Side-chain replacements in a minibinder against a bacterial phosphoesterase

Target, a bacterial phosphoesterase: MKLAIISDIHGSITALDQVLSRLDTWQPDHYLLLGDLLNHGPRNPVPEGYNPAAVAERLNELAPYIMAVRGNCDSEVDQMLLAFPITAPYNQLLVDGRRWFMSHGHLYRPDEVQLPADSVFLSGHSHVPVLERQGDQILMNPGSICFPRGELPASYGCYEAGVLSVKSCVDGRELLRLAL

Starting minibinder: MTQAELRKRLIKIVGMLSDFSKNKQSEEAFDALYEMIDDFHEHVDNEEIKRTLYEMYDEVKNQ

Predicted structure:
Amino acid sequence: MKLAIISDIHGSITALDQVLSRLDTWQPDHYLLLGDLLNHGPRNPVPEGYNPAAVAERLNELAPYIMAVRGNCDSEVDQMLLAFPITAPYNQLLVDGRRWFMSHGHLYRPDEVQLPADSVFLSGHSHVPVLERQGDQILMNPGSICFPRGELPASYGCYEAGVLSVKSCVDGRELLRLAL
Amino acid sequence: MTQAELRKRLIKIVGMLSDFSKNKQSEEAFDALYEMIDDFHEHVDNEEIKRTLYEMYDEVKNQ
């Protein structure tokens, strides 16, 4: 199973087209979206290629293959624009016999949720990629495809064959890797 | 009206708001957009959506 993990799009069709172009040759089976999809937020600059309607149209083409959670910038208008549910504060998955917990990152911390050992804890929000073991959990943040913070470029996540990775939107290079 | 039809209308409205924020438009064009938003709310009974759309319109018109 191939999973794409994307977060913090903030309405940039330019950023979305770039990451989807990267993913086209890999052909993910499903897309996990960690929130902040259409709205740049009241205090962020307007991103390059800001076009929430175009982002909504492009995401709706993938709607049956998307699982999403609500980010702090996602509104009721955003839900109406999108053909898949975005209002859940979290989702849980069973992937290859392992528990995954996904949320945007503004409502839940890893130490606040009781999960089996070796669970994957997905979050976004910080716009900083994370991929590391912490205690008996695996923490992953794919970064933002639109507004990278810290030293790493805009990025997205991949899962295949028991391996998590974070890759650069700019050139596709692997930034972080972790075998489960 | 179906959710799919309402979604298409809303995408059109939001697309026009984005275009109007980037390109100068006549007062007649803004009036037509306002009427589209007004008509949309005849089909959607949600105060948050209603407030959000009119706030977006005001921000674009008054830029």

All structures and binding effects described here were inferred by computation rather than observed in experiments.

1. The starting design was the first template, meaning the best design so far. Glu48Tyr changed a helix 3 residue that lay against the target's Glu76 despite their like charges. The call for Glu48Tyr was that predicted binding went down, and the template was kept. The candidate could not be placed reliably on the target. Tyrosine removed the charge conflict, but its bulky ring may have been hard to accommodate.

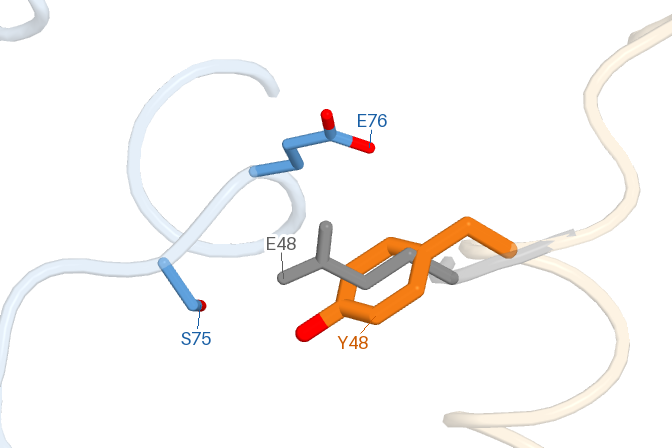
Glu48Tyr beside target Ser75 and Glu76, with the old side chain in gray, the new one in orange and target residues in blue. Throughout, dashed lines are the polar contacts of just the one model drawn; the text goes by what most predictions agree on, which may be fewer bonds.

2. Gln3Arg altered a residue early in helix 1 that only grazed the target's Met80. Once scored, Gln3Arg had a neutral predicted effect and was not adopted. Arginine brushed the target's Gln79 instead, suggesting that this position was too peripheral to matter much.

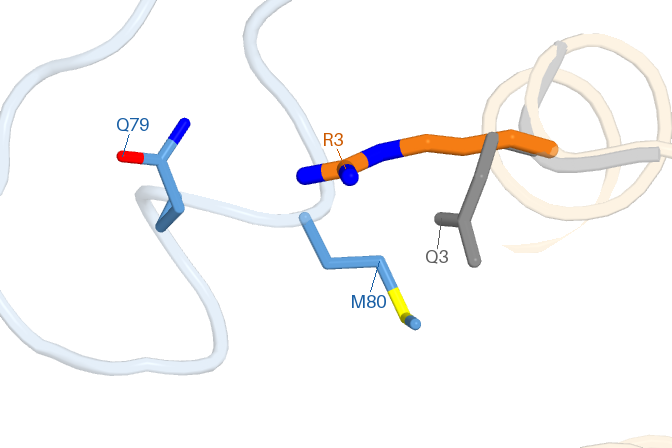
Gln3Arg with target Gln79 and Met80.

3. Arg7Ala shortened a helix 1 side chain that rested on the target's Leu81, Leu82 and Ala83. Introduced into the binder, it severely compromised predicted affinity and was discarded. No dependable binding arrangement emerged. A methyl group probably could not cover the stretch where the target's helix runs into a loop.

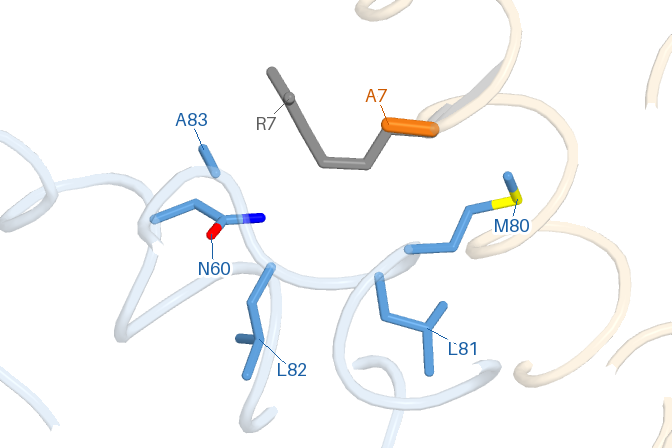
Arg7Ala, overlaid on the template's pose, with target Asn60, Met80, Leu81, Leu82 and Ala83.

4. Ile49Glu put a charge on helix 3 where isoleucine had contacted the target's Glu76, Val77 and Met80. The verdict on Ile49Glu was reduced predicted binding, so the template stood. The candidate's placement was uncertain. A carboxylate would likely be poorly suited both to the nonpolar Val77 and Met80 and to the negative Glu76.

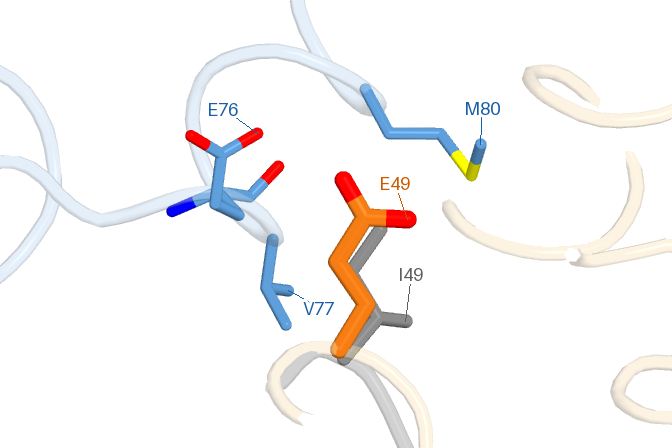
Ile49Glu, overlaid on the template's pose, with target Glu76, Val77 and Met80.

5. Ile11Asn made a helix 1 position polar where isoleucine had leaned on the target's Glu57 and Leu81. Here the call was that predicted binding went up, and the candidate became the template. Asn11 lay against the target's Ala53 and Glu57 and formed a hydrogen bond to the Ala53 backbone. Elsewhere, binder Leu10 gained contact with target Val77, while binder Arg7 lost target Leu82. An amide plausibly suited this partly polar spot better than a hydrocarbon did.

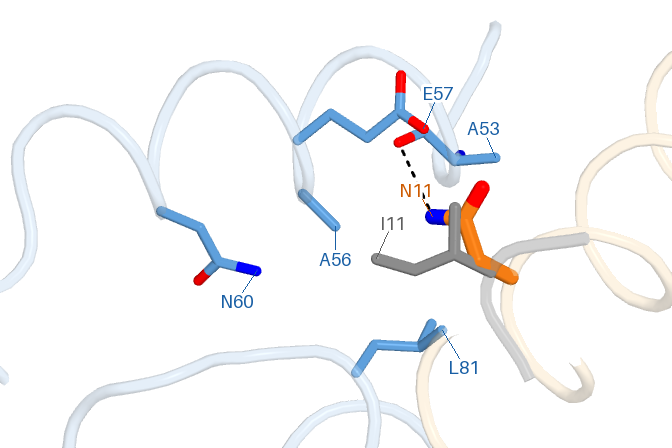
Ile11Asn with target Ala53, Ala56, Glu57, Asn60 and Leu81.

6. Phe20Gln replaced an aromatic residue of helix 1 that had no lasting contact with the target. Scoring Phe20Gln gave a large predicted loss, and it was dropped. The model found no convincing way to seat the candidate. Interface contacts did not explain this, although the phenylalanine may have supported the binder's own fold.

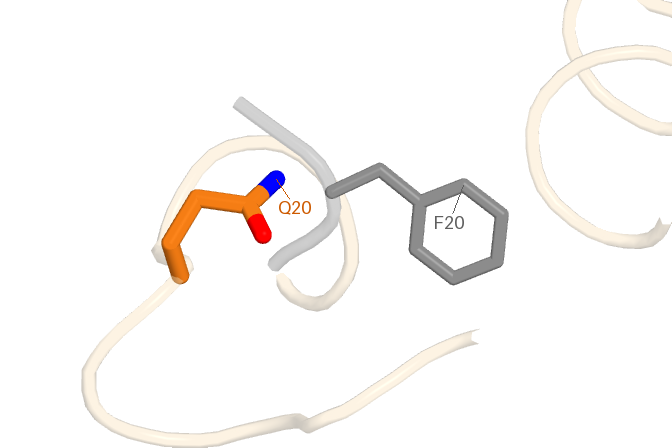
Phe20Gln, overlaid on the template's pose, with no target residue near enough to be drawn.

7. Arg7Lys kept the positive charge of a residue that, in the current template, touched the target's Leu81 and Ala83 and hydrogen-bonded to the Met80 backbone. With this replacement in the binder, predicted affinity was compromised, and Arg7 stayed. Lysine preserved the hydrogen bond and the Leu81 contact but missed Ala83. Charge alone seemed insufficient without arginine's longer reach and broad, flat end.

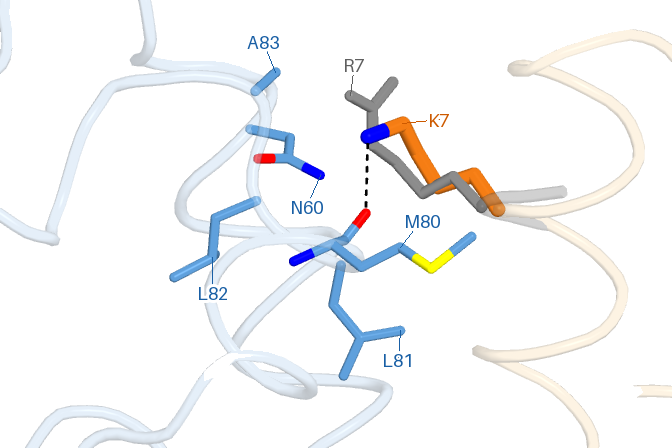
Arg7Lys with target Asn60, Met80, Leu81, Leu82 and Ala83.

8. Glu48Arg reversed the charge of the binder residue lying against the target's Glu76. The verdict was essentially unchanged predicted binding, and the template was retained. Arg48 stayed in contact with Glu76 and formed a salt bridge with it. Such pairs often yield little when exposed to water, which may explain why trading repulsion for attraction brought no clear benefit.

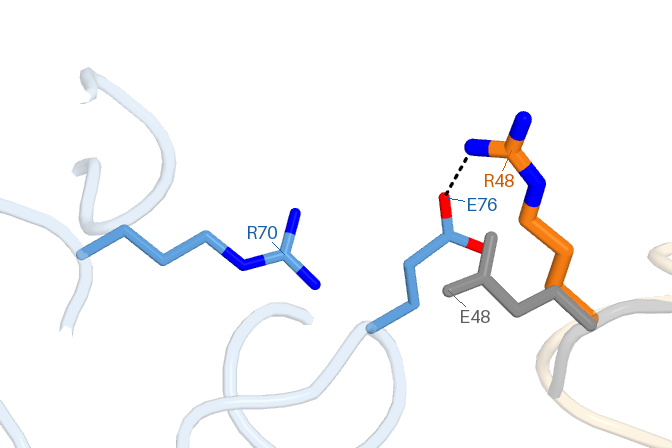
Glu48Arg with target Arg70 and Glu76.

9. Ile49Leu exchanged one isomer for another at the position facing the target's Glu76, Val77 and Met80. The call for Ile49Leu was that predicted binding fell steeply, and it was set aside. No trustworthy model of the complex resulted. Since size and hydrophobicity hardly changed, the site probably depended on shape: isoleucine branches next to the backbone, leucine one carbon farther out.

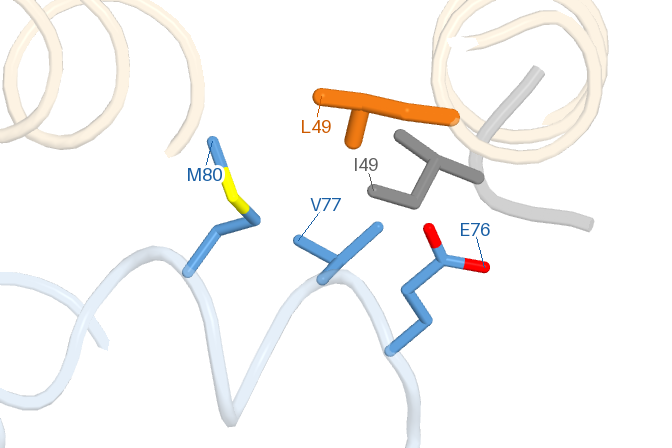
Ile49Leu with target Glu76, Val77 and Met80.

10. Arg7Gln placed a neutral amide where arginine had met the target's Leu81, Ala83 and Met80 backbone. When scored, it showed a large predicted loss, leaving the template as it was. The binding geometry became uncertain. Glutamine, like alanine, is shorter than arginine and uncharged, and the milder loss with lysine suggested that length, positive charge or both mattered.

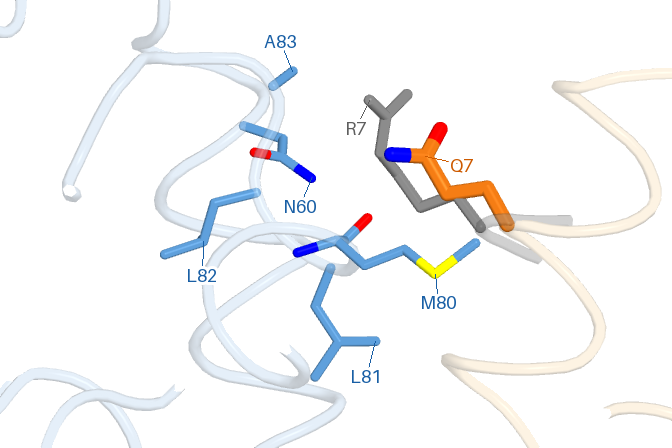
Arg7Gln, overlaid on the template's pose, with target Asn60, Met80, Leu81, Leu82 and Ala83.

11. Ser18Thr added a methyl group to a helix 1 residue touching the target's Tyr50 and Pro52. Introduced into the binder, it improved predicted affinity and joined Asn11 in the new template. Thr18 had the same partners as serine, so no new contact accounted for the gain. The methyl may have fitted more snugly against the two rings.

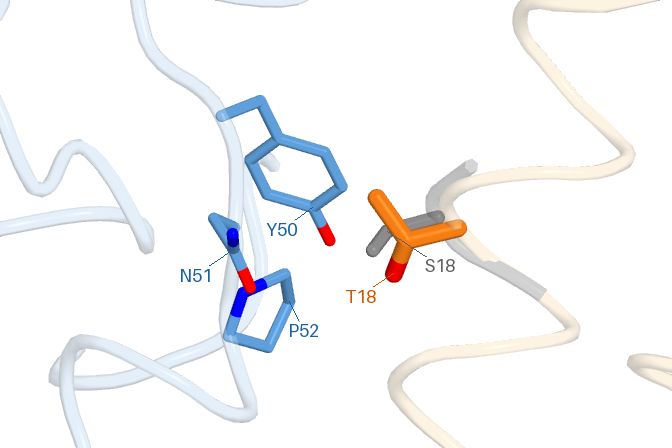
Ser18Thr with target Tyr50, Asn51 and Pro52.

12. Ile49Met offered a flexible, unbranched side chain in place of the isoleucine touching the target's Glu76, Val77 and Met80. The verdict on Ile49Met was weaker predicted binding, and Ile49 remained. Methionine held on to Val77 and Met80 but lost Glu76. Its flexibility perhaps let it adapt better than leucine, without reproducing isoleucine's fit.

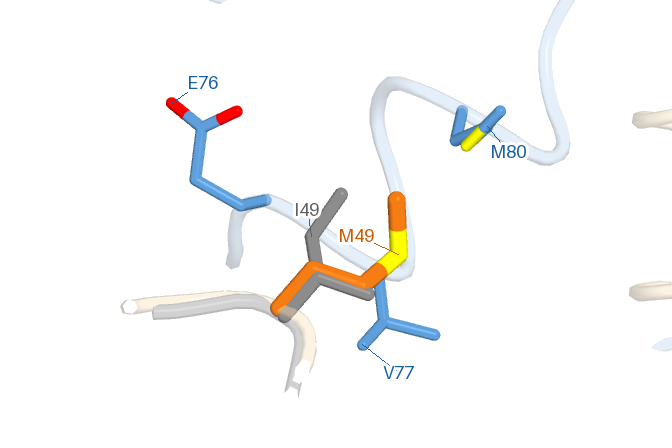
Ile49Met with target Glu76, Val77 and Met80.

13. Leu6Met+Thr18Met changed two helix 1 residues: Leu6, which rested on the target's Met80, and Thr18, which met its Tyr50 and Pro52. The call for the pair was that predicted binding dropped sharply, and neither was carried forward. The candidate had no well-defined position on the target. Either longer side chain might have disturbed the fit, but neither was tested alone, so the loss could not be assigned.

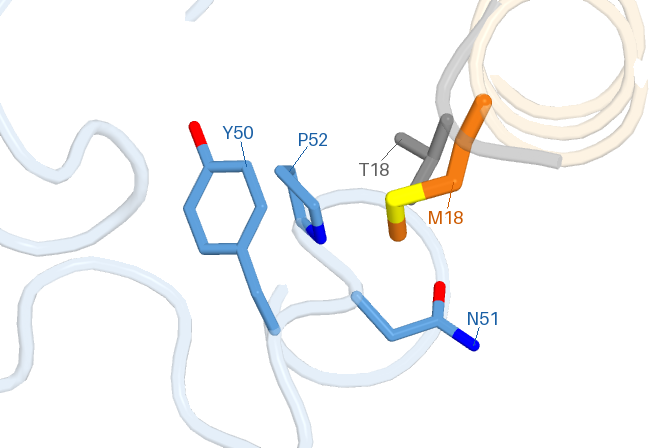
The Thr18Met replacement with target Tyr50, Asn51 and Pro52.

14. Val14Ile slightly enlarged a helix 1 residue in contact with the target's Leu81. Scoring returned a neutral prediction, and Val14 was kept. Isoleucine reached the target's Val77 as well as Leu81. There was apparently room for another carbon, but little to be earned by filling it.

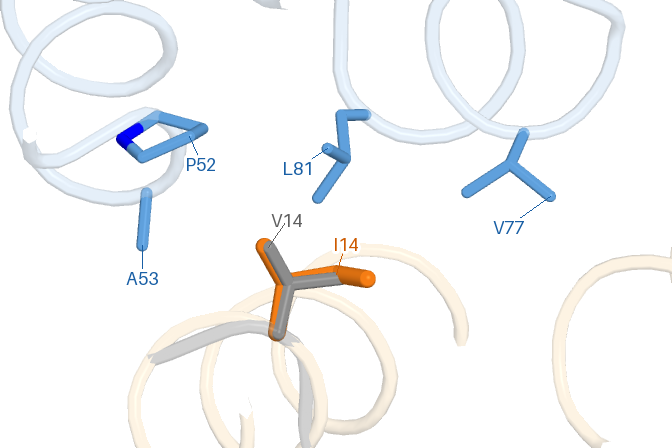
Val14Ile with target Pro52, Ala53, Val77 and Leu81.

15. Asn46Ser changed a residue in the loop before helix 3 that made no consistent contact with the target. In the binder, it left predicted affinity roughly conserved and was not taken up. Ser46 hydrogen-bonded to the target's Glu76, while binder Val44 lost its contact with target Met80. The two effects may have cancelled out.

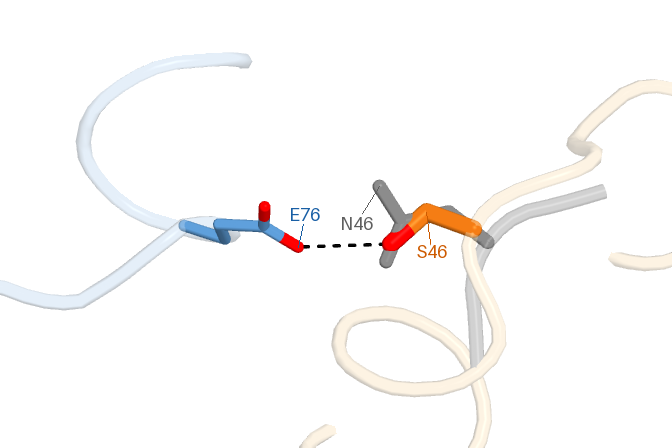
Asn46Ser with target Glu76.

16. Glu48Asp shortened the acidic side chain lying against the target's Glu76. The verdict on Glu48Asp was no appreciable change in predicted binding, and the template held. Aspartate no longer made regular contact with the target. Together with the arginine result, this suggested that the pairing with Glu76 counted for little, and that the earlier loss with tyrosine had another cause, possibly its ring.

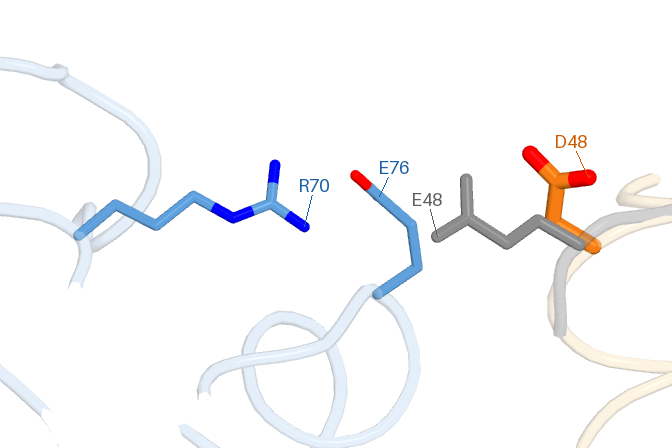
Glu48Asp with target Arg70 and Glu76.

17. Leu10Val trimmed a helix 1 residue nestled against the target's Val77, Met80 and Leu81. Here the call was that predicted binding went far down, so Leu10 was retained. Valine still touched Met80 and Leu81 but fell short of Val77, and binder Asn11 picked up a contact with Leu81. The smaller residue probably left the hydrophobic center underfilled, and valine is also less favorable in helices.

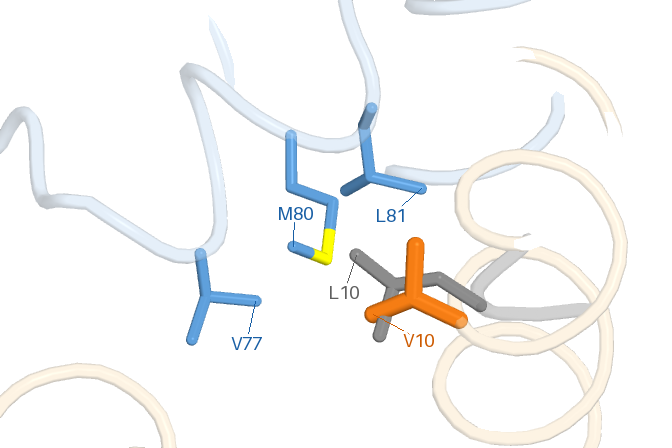
Leu10Val with target Val77, Met80 and Leu81.

18. Thr52Ile+Lys61Arg changed two helix 3 residues: Thr52, which touched the target's Val77, and Lys61, which had no persistent target contact. Scored together, they gave a predicted gain and entered the template. Ile52 kept the Val77 contact, and Arg61 remained clear of the target. A fully nonpolar neighbor plausibly suited Val77 better, but neither replacement was isolated, so the credit belonged to the pair.

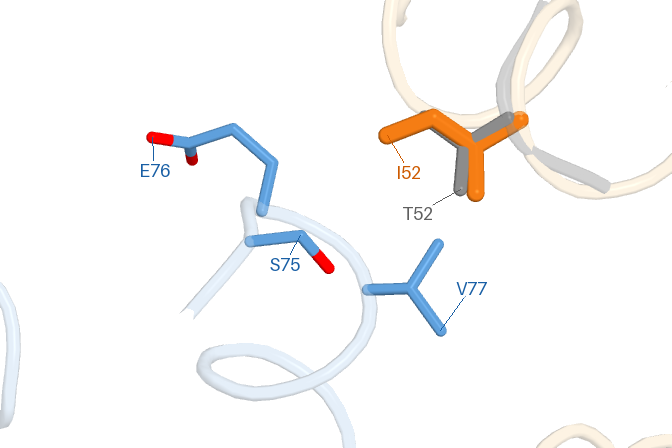
The Thr52Ile replacement with target Ser75, Glu76 and Val77.

The best design carried Ile11Asn+Ser18Thr+Thr52Ile+Lys61Arg. It was predicted to bind far better than the starting minibinder, with a confidently modelled interface.

Final minibinder: MTQAELRKRLNKIVGMLTDFSKNKQSEEAFDALYEMIDDFHEHVDNEEIKRILYEMYDEVRNQ

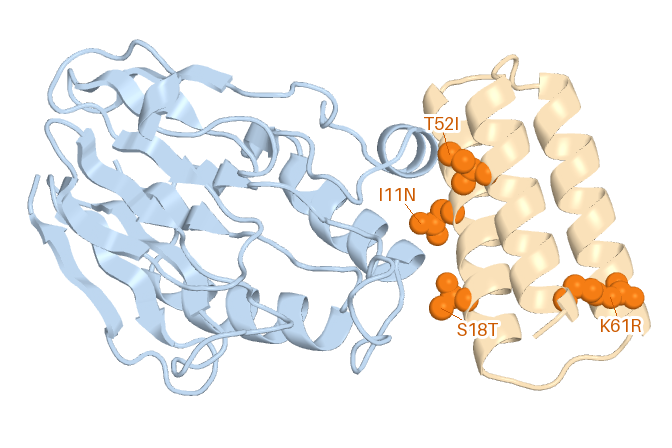
The final complex, with the target in pale blue, the binder in pale orange and side chains that differ from the start as orange spheres.

Overall, the predictions favored close hydrophobic coverage of the target's Val77, Met80 and Leu81. Binder Leu10 spanned this patch and Ile49 met its Val77 and Met80 side, surrounded by Leu6, Val14, Phe40, Val44, Ile52 and Leu53. Shape appeared decisive: position 10 preferred leucine to valine, and position 49 preferred isoleucine to every alternative tried, while position 14 accepted valine or isoleucine.

Around that patch, the predictions favored arginine at binder position 7, reaching target Leu81 and Ala83, and asparagine at 11, bonding to the target's Ala53 backbone. Threonine at 18 suited the target's Tyr50 and Pro52, with binder Lys22 hydrogen-bonding to the Tyr50 backbone.

New polar contacts with the target's Glu76 offered no clear predicted advantage. The predictions argued against shortening Arg7 or Leu10, reshaping or charging Ile49, placing tyrosine at 48, pairing methionines at 6 and 18, and swapping Phe20 for a polar residue such as glutamine, even though it lay outside the interface.